Biochemist: A tyrosine sits in a loop of our target site, just ahead of a helix bearing a valine and a leucine. The protein is a TPM domain-containing protein from unclassified Acidobacteriota, possibly just one domain of it.

The target sequence: MIQLTCLAITLAALTTSAPPLLAQPRPIIQVAIDVQGVGPAASDAAAKLFGDIRKGLEAASDIQVISRADARRVVRVLVSAAGSVYGASLIVTERYDRETLMVLGIEDDDLAGRMMMLQIVNEHQGFAGTDLAEIGRRIVATLNDGVFAALRSIGKP

The starting nanobody: QVQLVESGGGLVQAGGSLRLSCVVSGSVSGISGVGWYRQAPGKQRELVAAISSGGIPRYVDSVKGRFTISKDNAKKTVYLQMNSLKPEDTADYFCNLYVLGRLFGNVWGQGTQVTVSS

The predicted pose of the binder on its target:
Amino acid sequence: MIQLTCLAITLAALTTSAPPLLAQPRPIIQVAIDVQGVGPAASDAAAKLFGDIRKGLEAASDIQVISRADARRVVRVLVSAAGSVYGASLIVTERYDRETLMVLGIEDDDLAGRMMMLQIVNEHQGFAGTDLAEIGRRIVATLNDGVFAALRSIGKP
Amino acid sequence: QVQLVESGGGLVQAGGSLRLSCVVSGSVSGISGVGWYRQAPGKQRELVAAISSGGIPRYVDSVKGRFTISKDNAKKTVYLQMNSLKPEDTADYFCNLYVLGRLFGNVWGQGTQVTVSS
């Protein structure tokens, strides 16, 4: 089992909290889920993994799974199967919005439009094993410990 | 590690002025920007003004002509000068740092309260 990318994210994510004088509810984190199988052998595994990941994410009251067309943030999983062994790669992507580009000083409308089409990779990790349900739980845990922990610390929808 | 600390909020009469400060500790490299945001009770956090690492200021329409964003690179501080304050400007004010290419480059301070009385 390989875990390649967690340490630097964890340190950045833990530095902020809401002050107690102004109680603010955490905003809803909106994501889409995109699980695809490599070839027909992984088709059933992809469907199961999608369901397990969706269920695991929606167990938290501050996460809403939305359609790919509406989402700036996408949990992307590519799953492969060889016999009883599964591999999965997790990538979380995000697009810039116009406000972020404005803060960065990107003023040209054509450049900003092109940059809003770029996908920023915010999380990536590989998984392997014979227990597909356990792979799903580990993907959810990785998301909760990484990108979602960071989002919760800054309060961004 | 980068941290942001806001200060300068308080209670002020309508028509008055305040200057908010956002002190950035740590090193930032590459294309970046600092935005001042505000959040009134029951409302979403909204951008008020921004200044890029290249020094380009931007304002939302509701504050143009009244607010000025600036920076002092030697002090690693971004200022928001707020003049001609209105009760509608009452909010918690936050600074945020964005760094090009990093999701987790968004760094928020804890905020400073501004209350504008009639």

How should we read the results?

Structural biologist: Structures and effects on binding alike are plausible estimates from a model, not measurements. Numbering runs sequentially along each chain, not by an antibody scheme. Replacements are always in the binder, and each mutant is compared with the parent, the best design so far. They come in pairs, so individual contributions are inferences.

Biochemist: What do S52L in CDR2 and F104W in CDR3 do?

Structural biologist: Predicted binding is much weaker, with no reliable placement on the target. In the parent, Ser52 grazes target Val103, Leu104 and Gly105, while Phe104 rests on target Val147 and Ala150. Both replacements add bulk, perhaps more than these helical surfaces accommodate.

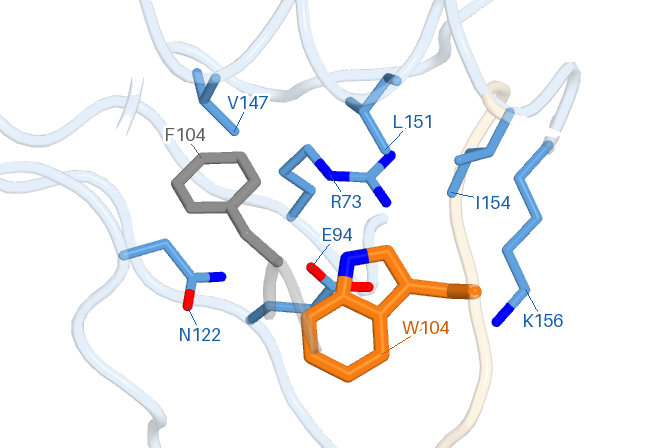
F104W is overlaid on the parent's pose near target Val147, Leu151 and Ile154, with the old side chain gray, the new orange and the target blue. Throughout, dashed lines are the polar contacts of just the one model drawn; some don't hold up in repeat predictions, and the text doesn't count them.

Biochemist: And A50P with S52H, both in CDR2?

Structural biologist: They are predicted to be deleterious. Binder Ala50 sits against target Val103, with Ser52 close by, but the mutant's position is uncertain. Proline may distort the backbone, and histidine may crowd the helix.

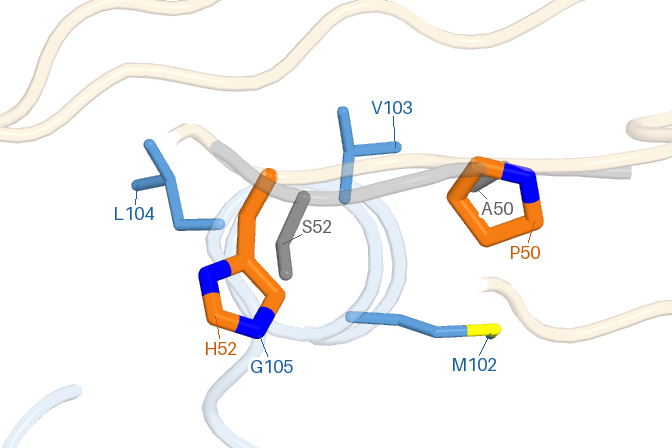
A50P and S52H are shown with target Val103, Leu104 and Gly105.

Biochemist: What about L100V and L103E in CDR3?

Structural biologist: This mutant is expected to be a weaker binder, and its docking is unclear. The parent's Leu100 touches target Tyr96 and Leu104, and its Leu103 touches target Asn122. Valine has less reach, while glutamate could bring an unwelcome charge near target Glu94.

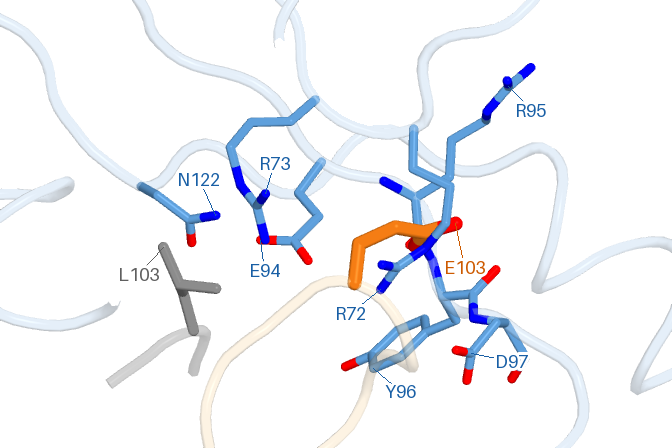
L103E is overlaid on the parent's pose near target Glu94, Tyr96 and Asn122.

Biochemist: How do R58H in CDR2 and F104L fare?

Structural biologist: Predicted binding is stronger, so this becomes the parent. His58 keeps the arginine's contact with target Met102 but gives up Glu107. Binder Leu104 stays on target Val147 and trades Ala150 for Leu151; a smaller, flexible side chain may nestle better on that nonpolar helix. The pose shifts, and binder Ile56 now meets target Gly105.

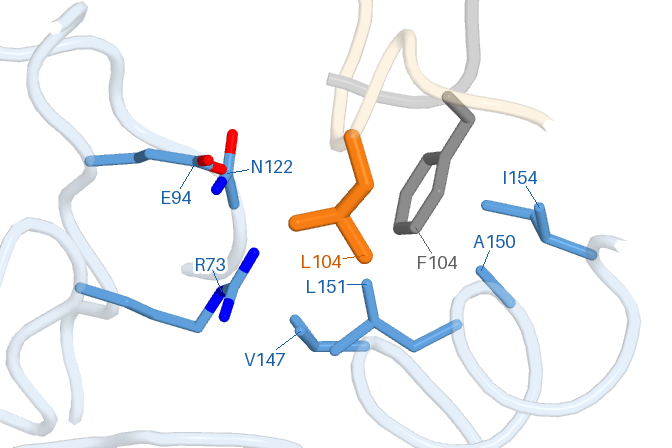
F104L is shown with target Val147, Ala150 and Leu151.

Biochemist: Suppose we combine S32L in CDR1 with H58F.

Structural biologist: That is predicted to be very harmful, leaving no dependable pose. Binder Ser32 only brushes target Val103 and Leu104, and His58 leans on target Met102. Phenylalanine removes polarity near target Glu107, which might matter, but the contacts don't settle the cause.

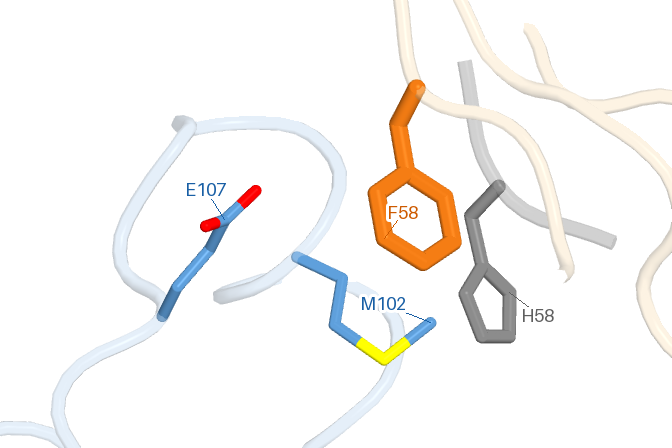
H58F is shown with target Met102 and Glu107.

Biochemist: What happens with G33R in CDR1 and V107L in CDR3?

Structural biologist: The mutant is expected to be a far weaker binder. The parent's Gly33 lies close to target Val103 and Leu104, and its Val107 contacts target Ile154. The new complex is poorly defined, plausibly because a long, charged arginine cannot fit against that nonpolar pair.

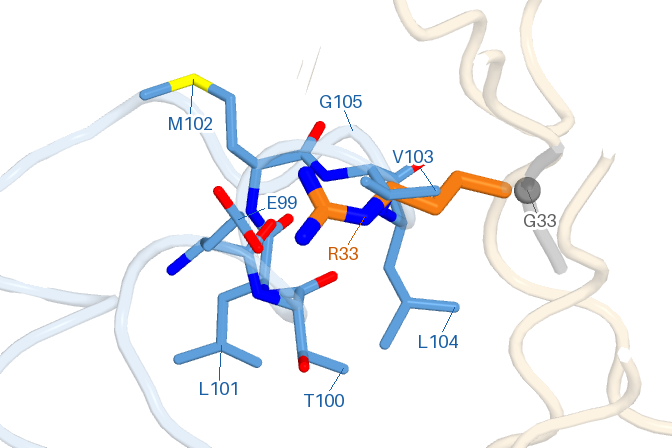
G33R is overlaid on the parent's pose near target Val103 and Leu104.

Biochemist: And Y98K with L103V, in CDR3?

Structural biologist: They are predicted to be beneficial, and both are carried forward. Lys98 retains target Thr100 and Val103, presumably using its hydrocarbon stem, but releases Leu104, which binder Ile31 now touches. The binder's Leu103 made a backbone hydrogen bond to target Asn122; valine instead fits against Asn122, Ala150 and Leu151, so a compact side chain seems to suit this spot.

As the pose shifts, binder Val2 gains a backbone hydrogen bond with target Ile154, and Gln1 reaches target Lys156. Binder Gly101 loses its bond to target Tyr96, and Gln110 leaves target Pro157.

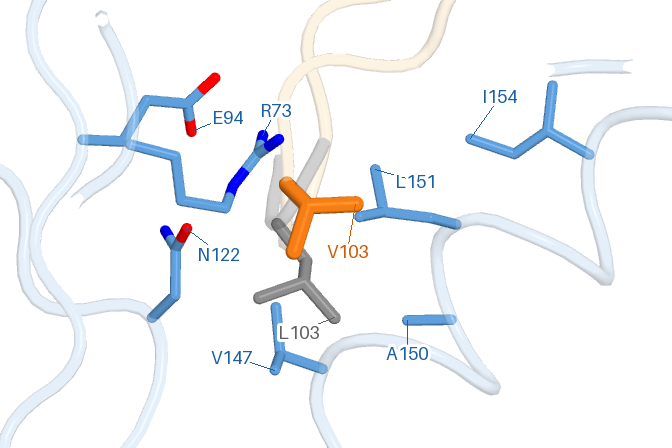
L103V is shown with target Asn122, Ala150 and Leu151.

Biochemist: What of P57T in CDR2 and V103I?

Structural biologist: The pair is predicted to be neutral, so the parent stays. Either residue at binder position 57 merely skims target Glu107. Isoleucine, branched like valine, keeps target Asn122 and Leu151 and swaps Ala150 for Val147. Small gains and losses elsewhere may cancel out.

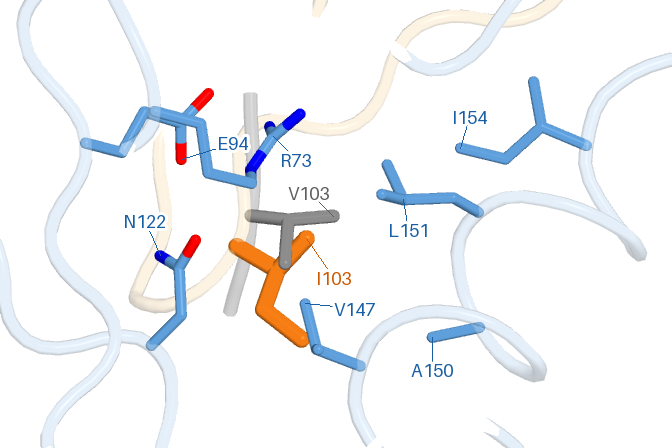
V103I is shown with target Asn122, Val147 and Leu151.

Biochemist: How about V99A and V103L in CDR3?

Structural biologist: Predicted binding is weaker. Binder Val99 has no consistent target contact, and alanine just brushes target Leu104. The nanobody adopts a different pose, with its Leu103 on target Glu94, Arg95, Tyr96 and Ile120, away from Ala150 and Leu151. Leucine may suit the valine's niche less well, or Val99 may support the loop.

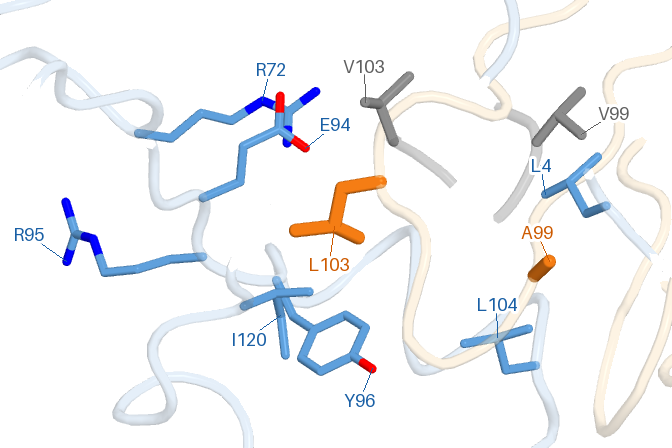
V99A and V103L are shown with target Glu94, Tyr96, Leu104 and Ile120.

Biochemist: What do S52T and L100K give?

Structural biologist: They are predicted to be strongly deleterious, with no convincing binding mode. The parent's Ser52 and Leu100 both touch target Leu104, and Leu100 also meets Tyr96. Even threonine's extra methyl may crowd the helix, and lysine's charge could be costly beside those side chains.

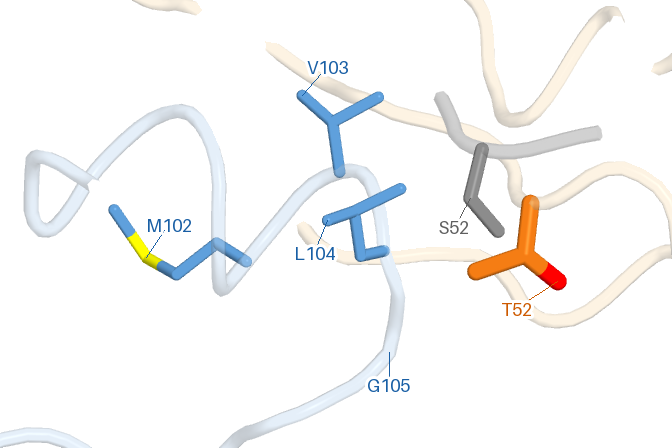
S52T is shown with target Val103, Leu104 and Gly105.

Biochemist: And I51P in CDR2 with R102Q in CDR3?

Structural biologist: We expect a much weaker binder, with no settled orientation. Binder Arg102 forms a salt bridge with target Glu123 and a hydrogen bond to the backbone of Asn122; neutral glutamine cannot replace the salt bridge. Binder Ile51 hardly meets target Val103, but proline could disrupt its strand.

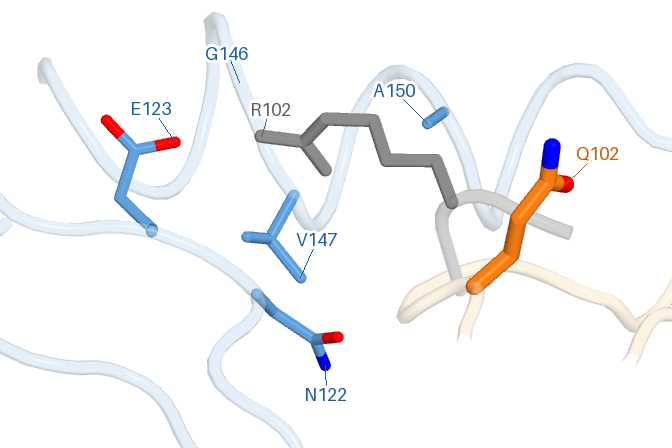
R102Q is shown with target Asn122, Glu123 and Gly146.

Biochemist: What about I51R with G105K in CDR3?

Structural biologist: Predicted binding is far weaker, and no trustworthy complex emerges. The parent's Ile51 and Gly105 only graze target Val103 and Ile154, respectively, so lost contacts explain little. Isoleucine may support the nanobody's core, and glycine the bend of CDR3.

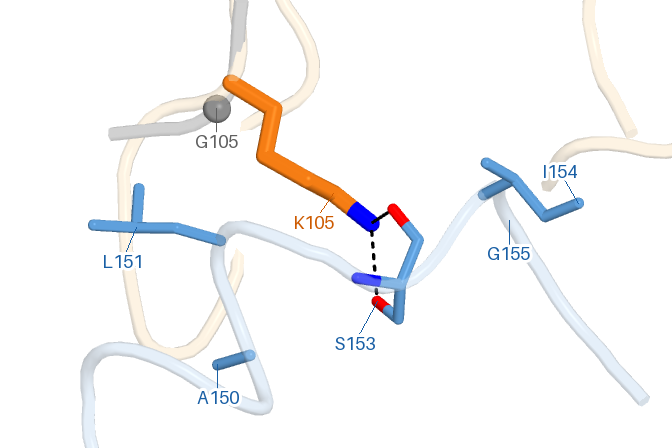
G105K is shown with target Ser153, Ile154 and Gly155.

Biochemist: How do S32W and L100S compare?

Structural biologist: They are predicted to be helpful, giving a new parent. Ser100 keeps the leucine's contact with target Leu104 and replaces nonpolar contact with Tyr96 by a hydrogen bond. Trp32, like the serine before it, only skims target Leu104, so its role is unclear. Binder Arg102 adds a bond from its backbone to target Asn122, and binder Leu104 gains target Glu94 and Ile120 while leaving Thr100. Binder Gln1 loses target Lys156.

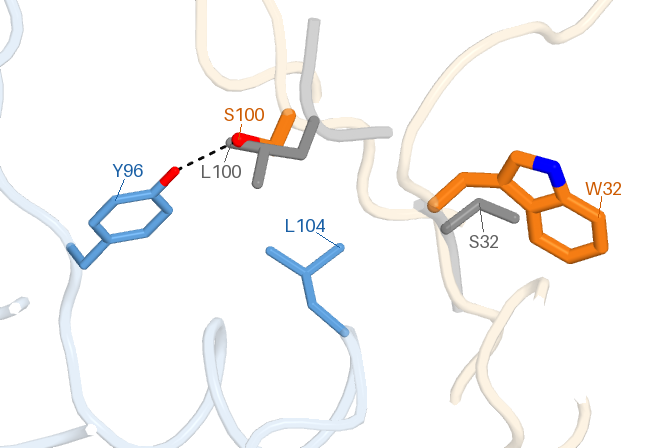
S32W and L100S are shown with target Tyr96 and Leu104.

Biochemist: What follows from K98Q and S100V?

Structural biologist: This mutant is expected to be a weaker binder. Gln98 keeps target Val103 but loses Thr100. Val100 still touches target Leu104 but, lacking a hydroxyl, forfeits the hydrogen bond to Tyr96. Binder Ile31 also leaves target Leu104, and the bond from Arg102's backbone to target Asn122 disappears.

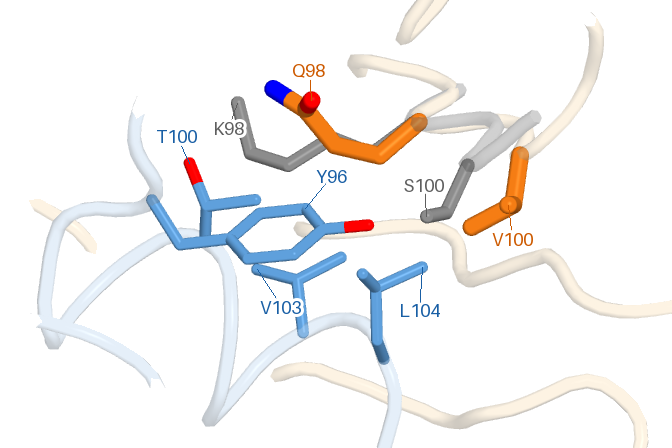
K98Q and S100V are shown with target Tyr96, Thr100, Val103 and Leu104.

Biochemist: And G33A with G35D, in CDR1?

Structural biologist: They are predicted to be highly harmful, and the docking becomes uncertain. Both binder glycines lie near target Val103. They probably leave room for it, whereas alanine fills space and aspartate could bury a charge.

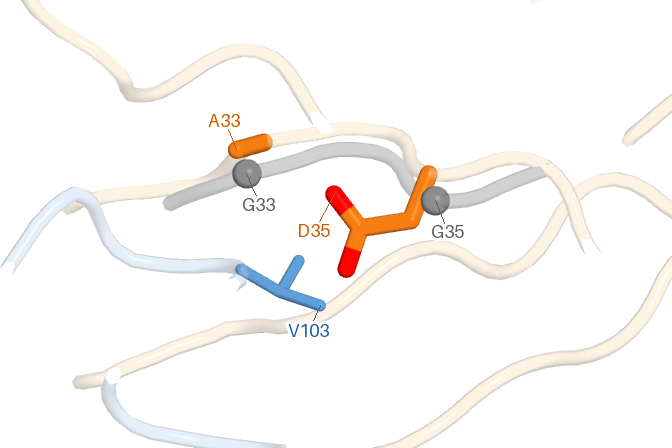
G33A and G35D are overlaid on the parent's pose beside target Val103.

Biochemist: What about K98S and R102L?

Structural biologist: Predicted binding is much weaker, without a credible pose. Serine probably lacks Lys98's reach to target Thr100 and Val103. Leucine can supply neither Arg102's salt bridge to target Glu123 nor its side-chain hydrogen bond to the Asn122 backbone.

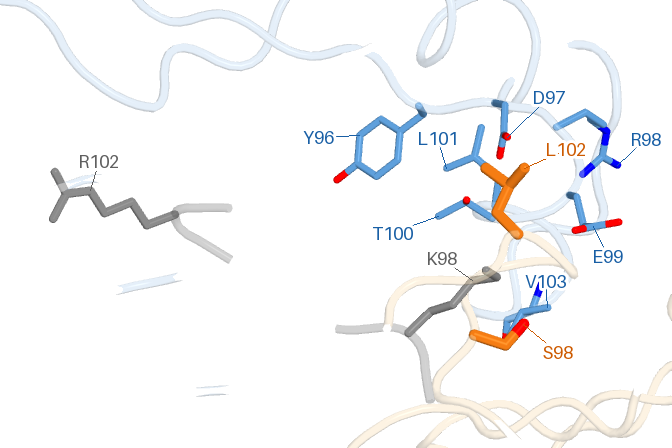
K98S and R102L are overlaid on the parent's pose, with target Tyr96, Thr100 and Val103.

Biochemist: Which design is best overall?

Structural biologist: The one carrying S32W, R58H, Y98K, L100S, L103V and F104L. It is expected to be a much stronger binder than the start, although confidence in its interface is only moderate.

Its sequence: QVQLVESGGGLVQAGGSLRLSCVVSGSVSGIWGVGWYRQAPGKQRELVAAISSGGIPHYVDSVKGRFTISKDNAKKTVYLQMNSLKPEDTADYFCNLKVSGRVLGNVWGQGTQVTVSS

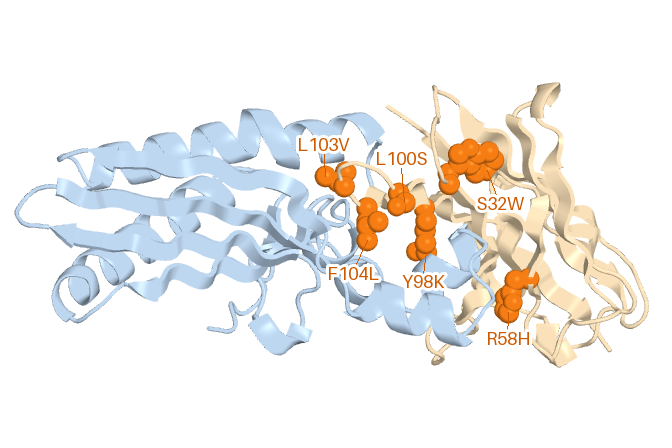
The final complex shows the target in pale blue, the binder in pale orange and the changed side chains as orange spheres.

Biochemist: So what does this target want from a binder?

Structural biologist: The predictions favor close contact around target Val103 and Leu104, supplied by binder Ile31, Leu47, Ala50, Ser52 and the long Lys98, with glycines at 33 and 35 apparently leaving room. His58 covers target Met102. They favor polar partners nearby: binder Ser100 for target Tyr96, Tyr37 for Glu99, and Arg102 for Asn122 and Glu123.

On the target's other helix, they favor compact nonpolar side chains: valine or isoleucine at binder 103 against Leu151, and Val2 and Val107 against Ile154. Leucine is preferred at binder 104, where it ends up on target Glu94, Tyr96 and Ile120.

With the caveat that every replacement had a partner, the predictions argue against enlarging binder positions 33, 35, 52 or 104, putting proline at 50 or 51, adding charge at 51, 100, 103 or 105, shortening Lys98, or removing the charge of Arg102.